Q: What surface of the target does this antibody Fv cover?

A: The target is an FtsK gamma domain-containing protein from the Parcubacteria group. The Fv covers the end of one helix, the loop after it, and a second helix with an exposed tryptophan.

Q: Here is the target: MDDISQILKKAQPKKETNKKIHSELHYWTDIISSAFGEKKKFGMYLGIIKRIGITRARQIFAEIQDSGCESPGKLFVWKSKQTNFKAK
And here is the starting Fv, each chain numbered sequentially: VH: EVQLVESGGGLIQPGGSLRLSCAASGLTVSKRAMHWVRQAPGKGLEWVSVLTRNGNTNYADSVKGRFTISRNNSKNTLYLQMNSLRAEDTAIYYCARQSFVYFDSWGQGTLVTVSS VL: DIQMTQSPSSVSASVGDRVTITCRASQGIGESLAWYQQKPGKAPQLLIYAADELYSGVPPRFSGSGSGTDFTLTITSLQPEDFASYYCQQTLLLYQTTFGGGTKVEIK

Co-folded model of the target and the binder:
């Protein structure tokens, strides 16, 4: 949504596809798991973000942070399962 | 122990303006996405507007350009400024707190009647 | 815009009856659906979220089912306090959420 463009501007991607993608995957896993106070669940977040992709994960993250939800980790997990249903 | 109390409703002529207030206790309005939902007499629920934590807004097409959602953080109060009111805006207006994927707290509503 | 079509618009039923209310989304919404109960003169109250999850304090006679476009709320043994209006809500796009038209459950 609107917030995702700001998140993307902080990340400066390069043309090192596979190695850069793995680096960005761990980076965003750390950002998201830390923001939700669930660093101990790093592996869970890594698996989800790998499945849905970094772009989608950042969109969901921005939406959740903008909502003020008290259970952001639970909401992230739930939203990650709702793919392919919305028109956009 | 969350409580939302709407006020500012009343009788108004078409073309007039009103500002509704939603005073909150037990929650901080600036930390949650907050919504207005209305219900015309004898009719169903209609979503009106949202104000998000970061200040983003959205409106139903039926009110876009006429209604403005806002808040005053020091008063912990959500507002709905309603301009160019029409007969079809007659409704009970509720404020609601968004939690997870639902609205878990609602006020009891304030009645707006738009009539000559 | 995701349209929610709710049926029937009203149901006449007796205490102890099984009541089924349906809700259809104009496009797939996964399990992103909530059900609310509204008694006359009161604000809506959440019953079910995520299509089939019972909200805290809601009696187990209420249940929800469905995914994609077709959803059902079931009351397995209607009680006197259940005579009310019921609304579904798509929760996929919460910043542009929409409600069904409502179903009024009345005493026969």
């Amino acid at each position: 949504m609107d917030d995702i463009s700001q998140i993307l501007k902080k990340a400066q991607p390069k043309k090192e596809t596979n190695k850069k993608i793995h680096s960005e995957l761990h980076y965003w896993t750390d950002i998201i798991s830390s923001a939700f106070g669930e660093k101990k669940k790093f592996g869970m977040y890594l698996g989800i973000i790998k499945r849905i992709g970094i772009t989608r994960a950042r969109q969901i993250f921005a939406e959740i942070q903008d909502s003020g939800c008290e259970s952001p980790g639970k909401l992230f997990v739930w939203k990650s399962k709702q793919t392919n249903f919305k028109a956009k | 122990e969350v409580q939302l109390v709407e006020s500012g409703g009343g009788l108004i002529q078409p073309g007039g303006s009103l500002r509704l207030s939603c005073a909150a206790s037990g929650l901080t309005v600036s930390k949650r996405a907050m919504h207005w939902v209305r219900q015309a007499p004898g009719k169903g629920l209609e979503w009106v507007s949202v104000l998000t934590r970061n200040g983003n807004t959205n409106y139903a097409d039926s009110v876009k350009g006429r209604f403005t959602i806002s808040r005053n953080n020091s008063k912990n109060t959500l507002y709905l400024q309603m301009n160019s009111l029409r007969a079809e805006d007659t409704a009970i207006y509720y404020c609601a707190r968004q939690s997870f994927v639902y609205f878990d707290s609602w006020g009891q509503g304030t009645l707006v009647t738009v009539s000559s | 815009d995701i349209q929610m079509t709710q049926s029937p618009s009203s149901v006449s039923a007796s205490v102890g009856d099984r009541v089924t209310i349906t809700c259809r989304a104009s496009q797939g919404i996964g399990e992103s659906l909530a059900w609310y109960q509204q008694k006359p003169g009161k604000a809506p109250q959440l019953l079910i979220y995520a299509a089939d999850e019972l909200y805290s304090g809601v009696p187990p006679r209420f249940s929800g089912s469905g995914s994609g476009t077709d959803f059902t709320l079931t009351i397995t043994s209607l009680q006197p306090e259940d005579f009310a209006s019921y609304y579904c809500q798509q929760t996929l796009l919460l910043y542009q959420t929409t409600f069904g038209g409502g179903t009024k459950v009345e005493i026969k």
What are the answers based on?

A: Every structure and every effect on binding here is computed, not measured.

Q: Heavy T52 and N54, in CDR-H2, both hydrogen-bond to target D66, while light G30 grazes target Q82. If I introduce heavy T52Y + heavy N54G + light G30N, does predicted binding go down?

A: Yes, it drops sharply, and no reliable pose emerges. Disturbing two partners of D66 is a plausible cause, though the substitutions cannot be separated. The starting design remains the baseline.

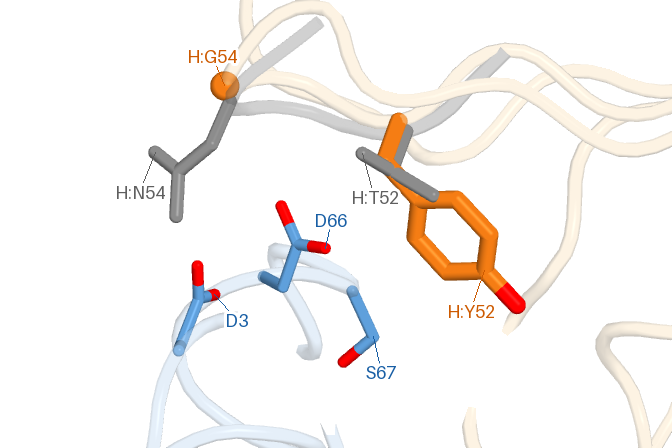
Heavy T52Y + N54G laid onto the earlier pose by target D3, D66 and S67, with old side chains gray, new ones orange and target residues blue. Throughout, dashed lines are the polar contacts of just the one model drawn; some don't hold up in repeat predictions, and the text doesn't count them.

Q: Light Y49, in the framework, has no consistent target contact. Does light Y49W make a weaker binder in the model?

A: Not weaker, just about equivalent. Tryptophan finds no lasting contact either, and the baseline stands.

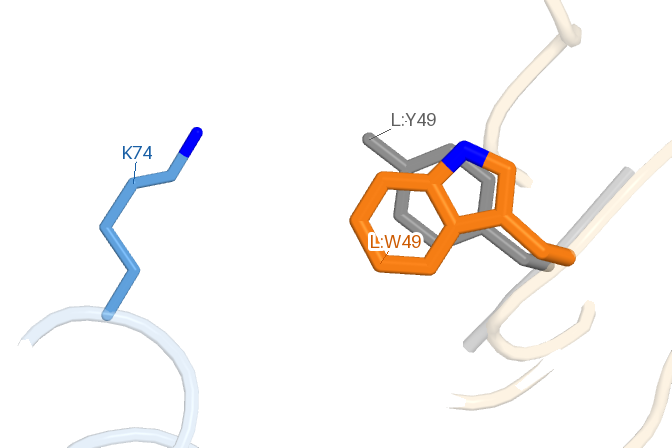
Light Y49W with target K74.

Q: Light G28, in CDR-L1, brushes target F85. Is light G28Y predicted to gain affinity?

A: No, predicted affinity is essentially unchanged. The tyrosine packs against F85, but this contact seems to add little, and it is not kept.

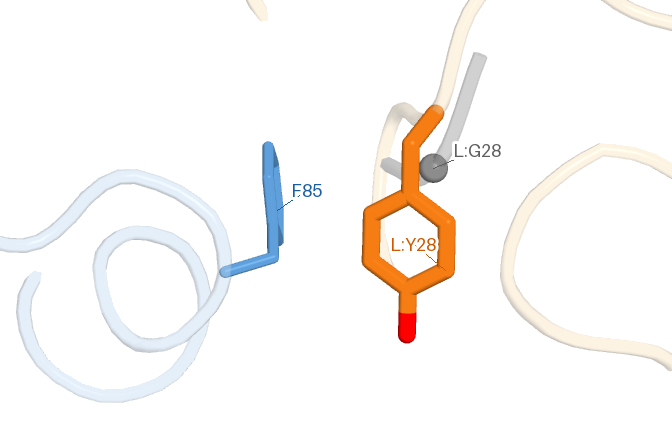
Light G28Y with target F85.

Q: Heavy N54 bonds to target D66, light Q27 has no regular contact, and light A50 rests on target W78. Should I expect heavy N54S + light Q27D + light A50L to boost binding?

A: No, expect a steep decline, with no dependable pose. Serine may be too short for D66, or leucine may crowd W78, but neither is isolated. The baseline stays.

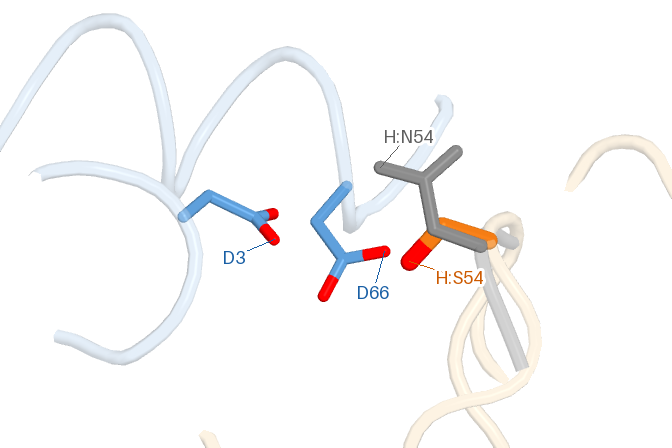
Heavy N54S laid onto the earlier pose by target D3 and D66.

Q: Heavy T52 packs against target D66 as well as bonding to it. Does heavy T52D alone weaken or strengthen predicted binding?

A: It weakens it greatly, leaving the pose uncertain, and is dropped. Aspartate probably spoils threonine's fit, and also sets one negative charge beside another.

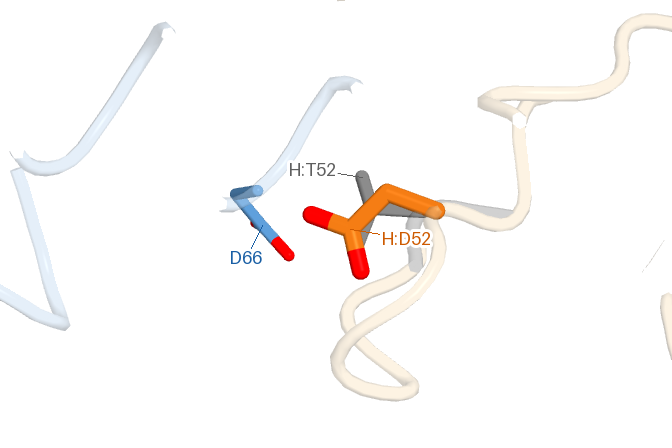
Heavy T52D laid onto the earlier pose by target D66.

Q: Light S32, in CDR-L1, only skims target W78 and Q82. With light S32A, would you call the modelled binder stronger or weaker?

A: Stronger. Alanine packs on W78, whose broad ring likely suits a small nonpolar neighbour better than a hydroxyl. Light S32A enters the baseline.

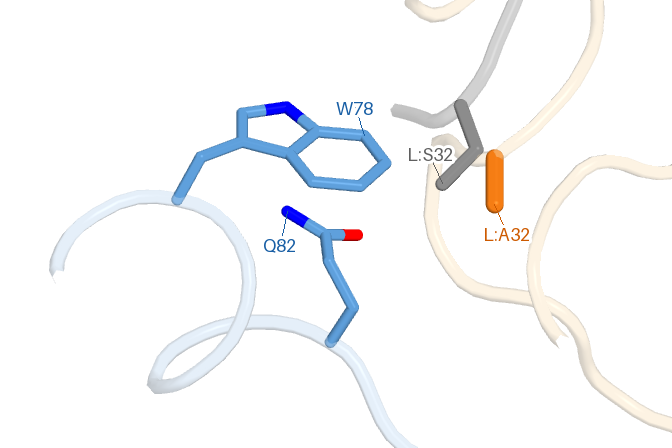
Light S32A with target W78 and Q82.

Q: Heavy A33, in CDR-H1, shares a backbone hydrogen bond with target S67. If I introduce heavy A33L, does predicted binding go down?

A: No, it goes up. Leucine packs against S67 in place of that bond. Light L92 gains a backbone bond to target K79, and light Y95 exchanges bonds to the backbone of target E63 and S67 for one to D66. The benefit may come from both packing and this resettling. Heavy A33L is carried forward.

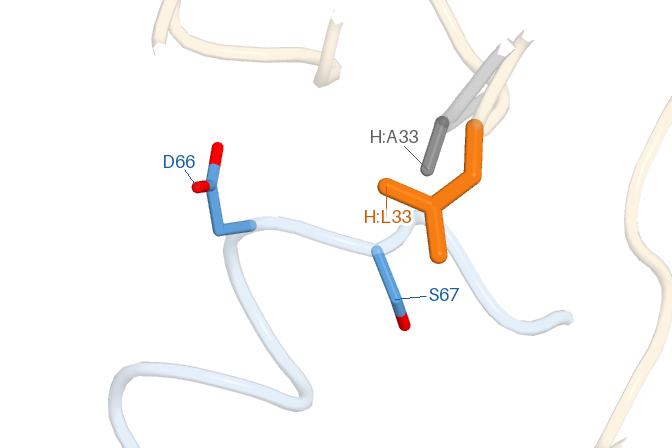
Heavy A33L with target D66 and S67.

Q: Heavy T52 still hydrogen-bonds to target D66. Does heavy T52R make a weaker binder in the model?

A: Yes, a much weaker one. Arginine forms a salt bridge with D66, and light L94 and Y95 bond to target E63. However, heavy N56 and light Y95 lose their bonds to D66, and light L92 leaves target Q82. Among these neighbours, the long side chain apparently displaces more than it supplies. The baseline holds.

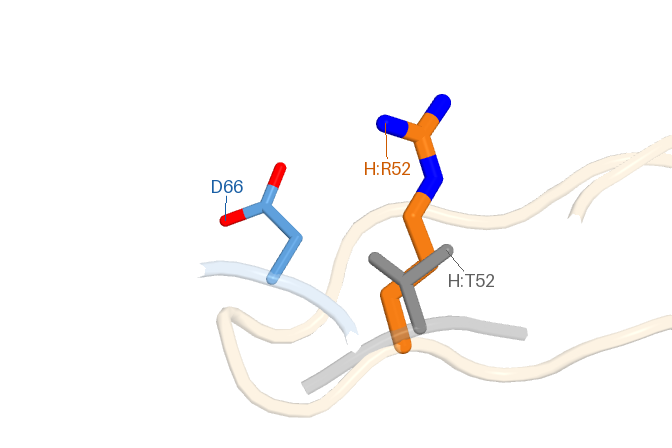
Heavy T52R with target D66.

Q: Heavy R53 bonds to the backbone of target Q65 and D66, heavy F100 lies against target K74, L75 and W78, and light L93 meets target F85. Is heavy R53Y + heavy F100L + light L93W predicted to gain affinity?

A: No, predicted affinity falls a long way, and the variant is discarded. Heavy Y53 loses the Q65 bond but spreads over target D66, S67 and G68, and light W93 adds target R56. Heavy L100 gives up the phenylalanine's packing and only grazes target C69, which seems the likeliest cost.

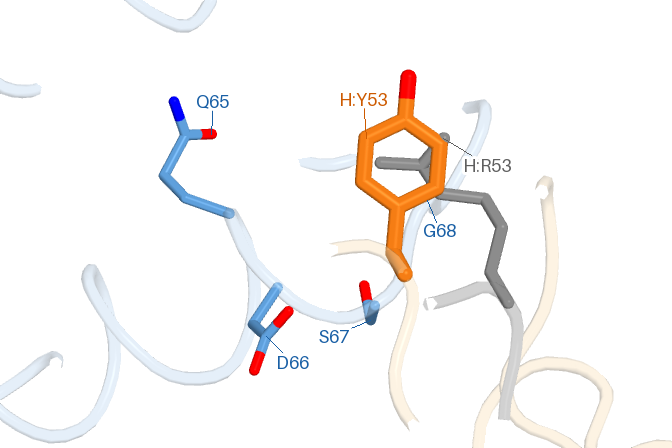
Heavy R53Y with target Q65, D66, S67 and G68.

Q: Heavy K31 brushes target S67 and G68, light G30 brushes target Q82, and light Y95 bonds to target D66. Should I expect heavy K31T + light G30S + light Y95L to boost binding?

A: No, expect a decline. Heavy T31 stays marginal, while light S30 packs on Q82 and bonds to the backbone of target T83. Light L95 has no hydroxyl and loses contact, and light L92 slips off Q82. Those losses may outweigh the gains. None of these substitutions is kept.

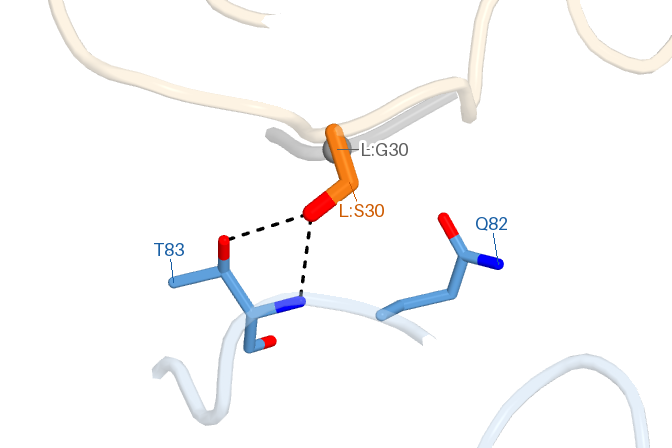
Light G30S with target Q82 and T83.

Q: Heavy L33 packs against target S67. Does heavy L33S weaken or strengthen predicted binding?

A: It weakens it, so leucine stays. Serine restores the backbone bond to S67 but lacks the packing. Light L92 also loses target K79 and Q82, and light Y95 loses D66. This suggests that nonpolar contact here helps seat both chains.

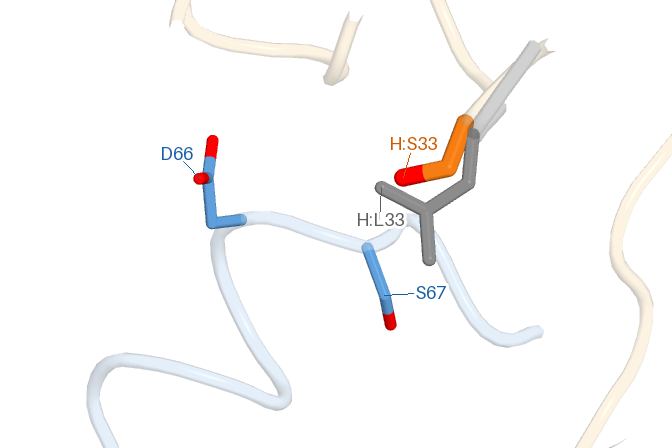
Heavy L33S with target D66 and S67.

Q: Light L92, in CDR-L3, packs on target Q82 and F85, and its backbone bonds to target K79. With light L92Y, would you call the modelled binder stronger or weaker?

A: Far weaker. Tyrosine makes only glancing contact with target K79, Q82, T83 and N84. Its long, rigid ring probably cannot sit where leucine does. The baseline keeps leucine.

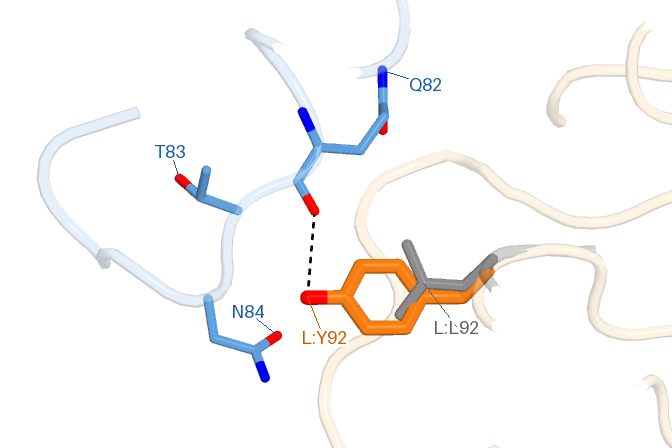
Light L92Y with target Q82, T83 and N84, the old binder laid onto the new pose.

Q: Light I29 hardly reaches target Q82. If I introduce light I29N, does predicted binding go down?

A: No, it holds about steady. Asparagine just brushes target Q82 and N84, so little seems to be at stake. It is not adopted.

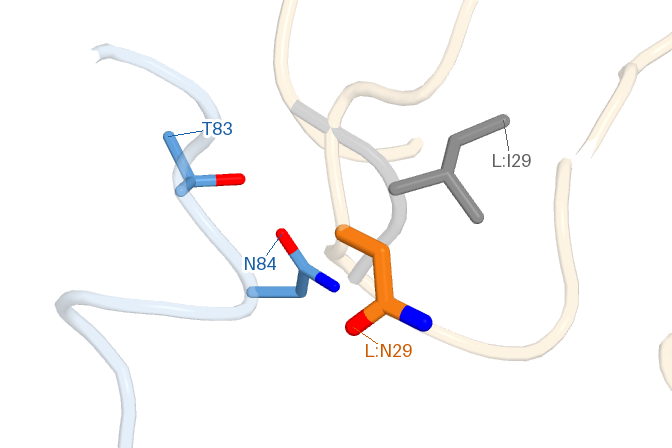
Light I29N with target T83 and N84.

Q: Heavy R53 bonds to the backbone of target Q65 and D66, and packs on D66. Does heavy R53K make a weaker binder in the model?

A: Not weaker, roughly equivalent. Lysine keeps the positive charge and both D66 contacts, so the lost Q65 bond looks dispensable. The baseline retains arginine.

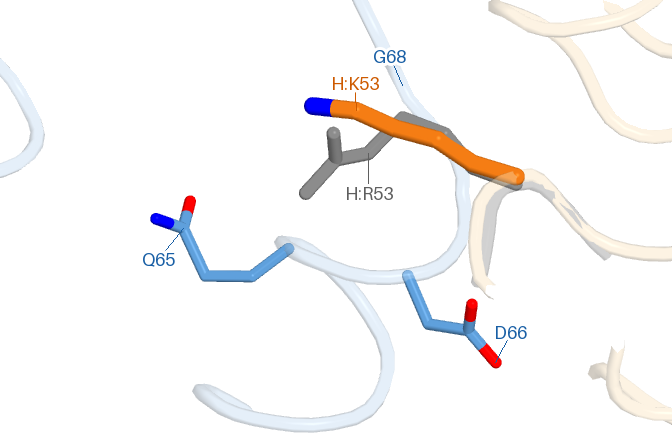
Heavy R53K with target Q65, D66 and G68.

Q: Heavy T52 offers its hydroxyl to target D66. Is heavy T52N predicted to gain affinity?

A: No, predicted affinity drops heavily, with no trustworthy pose, and threonine stays. Asparagine is neutral and can donate hydrogen bonds, so charge repulsion cannot explain every loss at this position. Shape probably matters too.

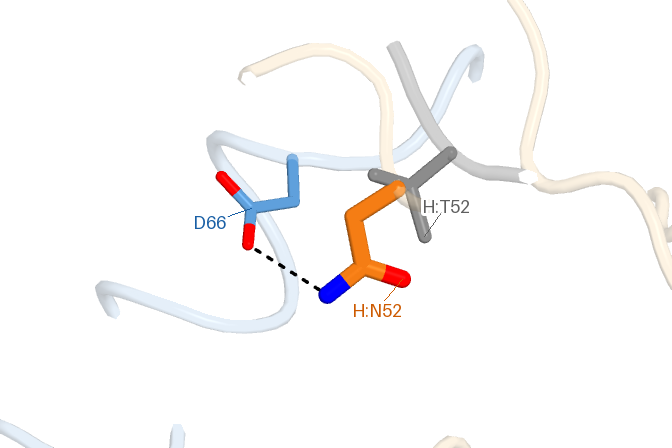
Heavy T52N with target D66.

Q: Light G30 sits at the fringe of target Q82. Should I expect light G30E to boost binding?

A: No, expect a decline. Glutamate packs on Q82 and light I2 reaches target F85, but light E31 loses its backbone bond to Q82. Glycine may let this loop adopt the shape that bond needs, and it remains in the baseline.

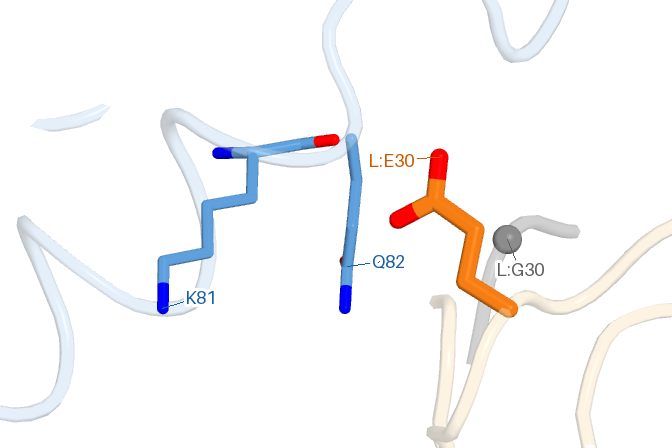
Light G30E with target K81 and Q82.

Q: Heavy L33 packs on target S67, while heavy T52 and N54 bond to target D66. Does heavy L33A + T52R + N54R weaken or strengthen predicted binding?

A: It strengthens it, and this variant becomes the baseline. Both arginines form salt bridges with D66, and heavy R54 also packs on target Q65 and bonds to the backbone of target A62. Heavy A33 both bonds to and packs on S67. Heavy R32 packs on target G68, and light Y95 trades its D66 bond for packing there and a bond to the backbone of target E63. The bonds from heavy N56 to D66 and light L92 to target K79 are lost.

Since T52R on its own is predicted to be costly, its neighbours evidently matter. Alanine may make room for it, or the second arginine may compensate. No single substitution can take the credit.

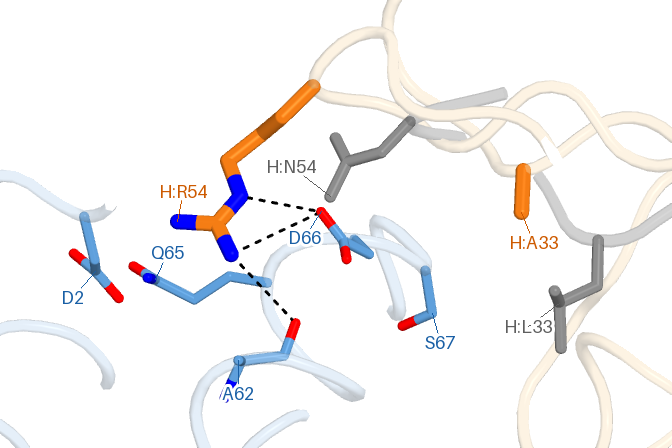
Heavy N54R + L33A with target D2, A62, Q65, D66 and S67.

Q: Heavy F100 packs on target K74, L75 and W78, light G30 grazes target Q82, and light A50 meets W78. With heavy F100L + light G30T + light A50M, would you call the modelled binder stronger or weaker?

A: Much weaker, so the baseline stands. Heavy L100 keeps K74 and L75 but loses W78. Light M50 packs on W78 and light T30 on Q82, while light E31 loses its Q82 bond. New contacts from light L92 to target K79 and light L94 to target E63 evidently do not compensate. The missing aromatic ring is again a suspect, though never changed alone.

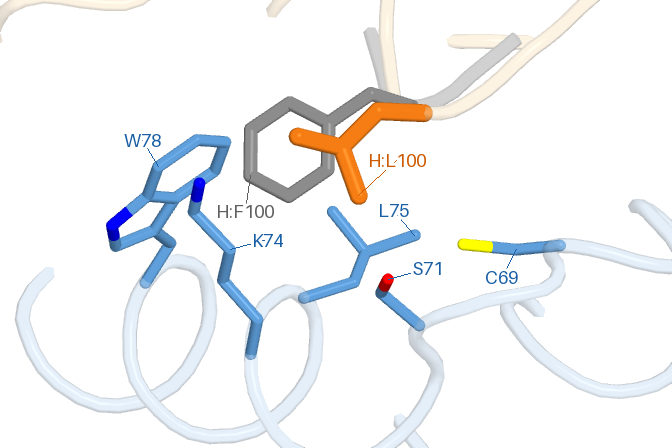
Heavy F100L with target C69, S71, K74, L75 and W78.

Q: Which design comes out best overall?

A: The one with heavy T52R + heavy N54R + light S32A, with heavy A33 as at the start. It is predicted to bind far better than the starting Fv, with a confidently modelled interface.

Its sequence is: VH: EVQLVESGGGLIQPGGSLRLSCAASGLTVSKRAMHWVRQAPGKGLEWVSVLRRRGNTNYADSVKGRFTISRNNSKNTLYLQMNSLRAEDTAIYYCARQSFVYFDSWGQGTLVTVSS VL: DIQMTQSPSSVSASVGDRVTITCRASQGIGEALAWYQQKPGKAPQLLIYAADELYSGVPPRFSGSGSGTDFTLTITSLQPEDFASYYCQQTLLLYQTTFGGGTKVEIK

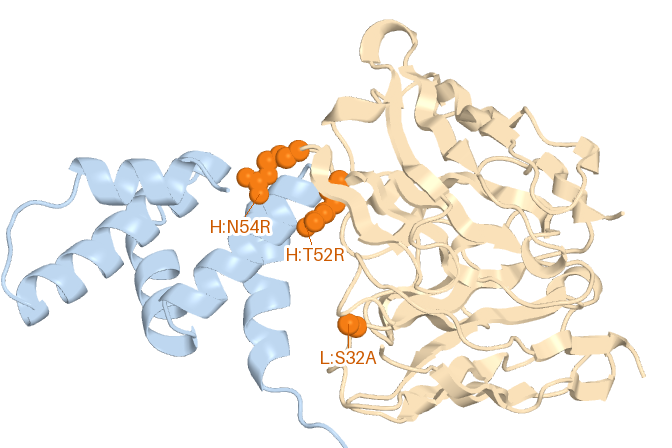
The whole final complex, with the target pale blue, the binder pale orange and side chains that differ from the start as orange spheres.

Q: What does this target want from a binder?

A: The predictions favor positive charge around target D66, supplied by heavy R52 and R54 together with a small heavy A33 against target S67. Heavy 53 accepts arginine or lysine. Heavy R32 pairs with target E70, and light Y95 bonds to the backbone of target E63 and S67.

Around target W78, they favor nonpolar packing from an aromatic heavy F100, heavy V101, and alanines at light 32 and 50. Further along, they favor light L92 against target F85, and light G30 beside the backbone bond from light E31 to target Q82.

They argue against changing heavy 52 alone, whether to aspartate, asparagine or arginine, and against serine at heavy 33, glutamate at light 30 and tyrosine at light 92. Leucine at heavy 100 or light 95 and larger residues at light 50 also look unfavorable, though only in combinations. An added contact is worth little in these predictions when it unseats those already in place.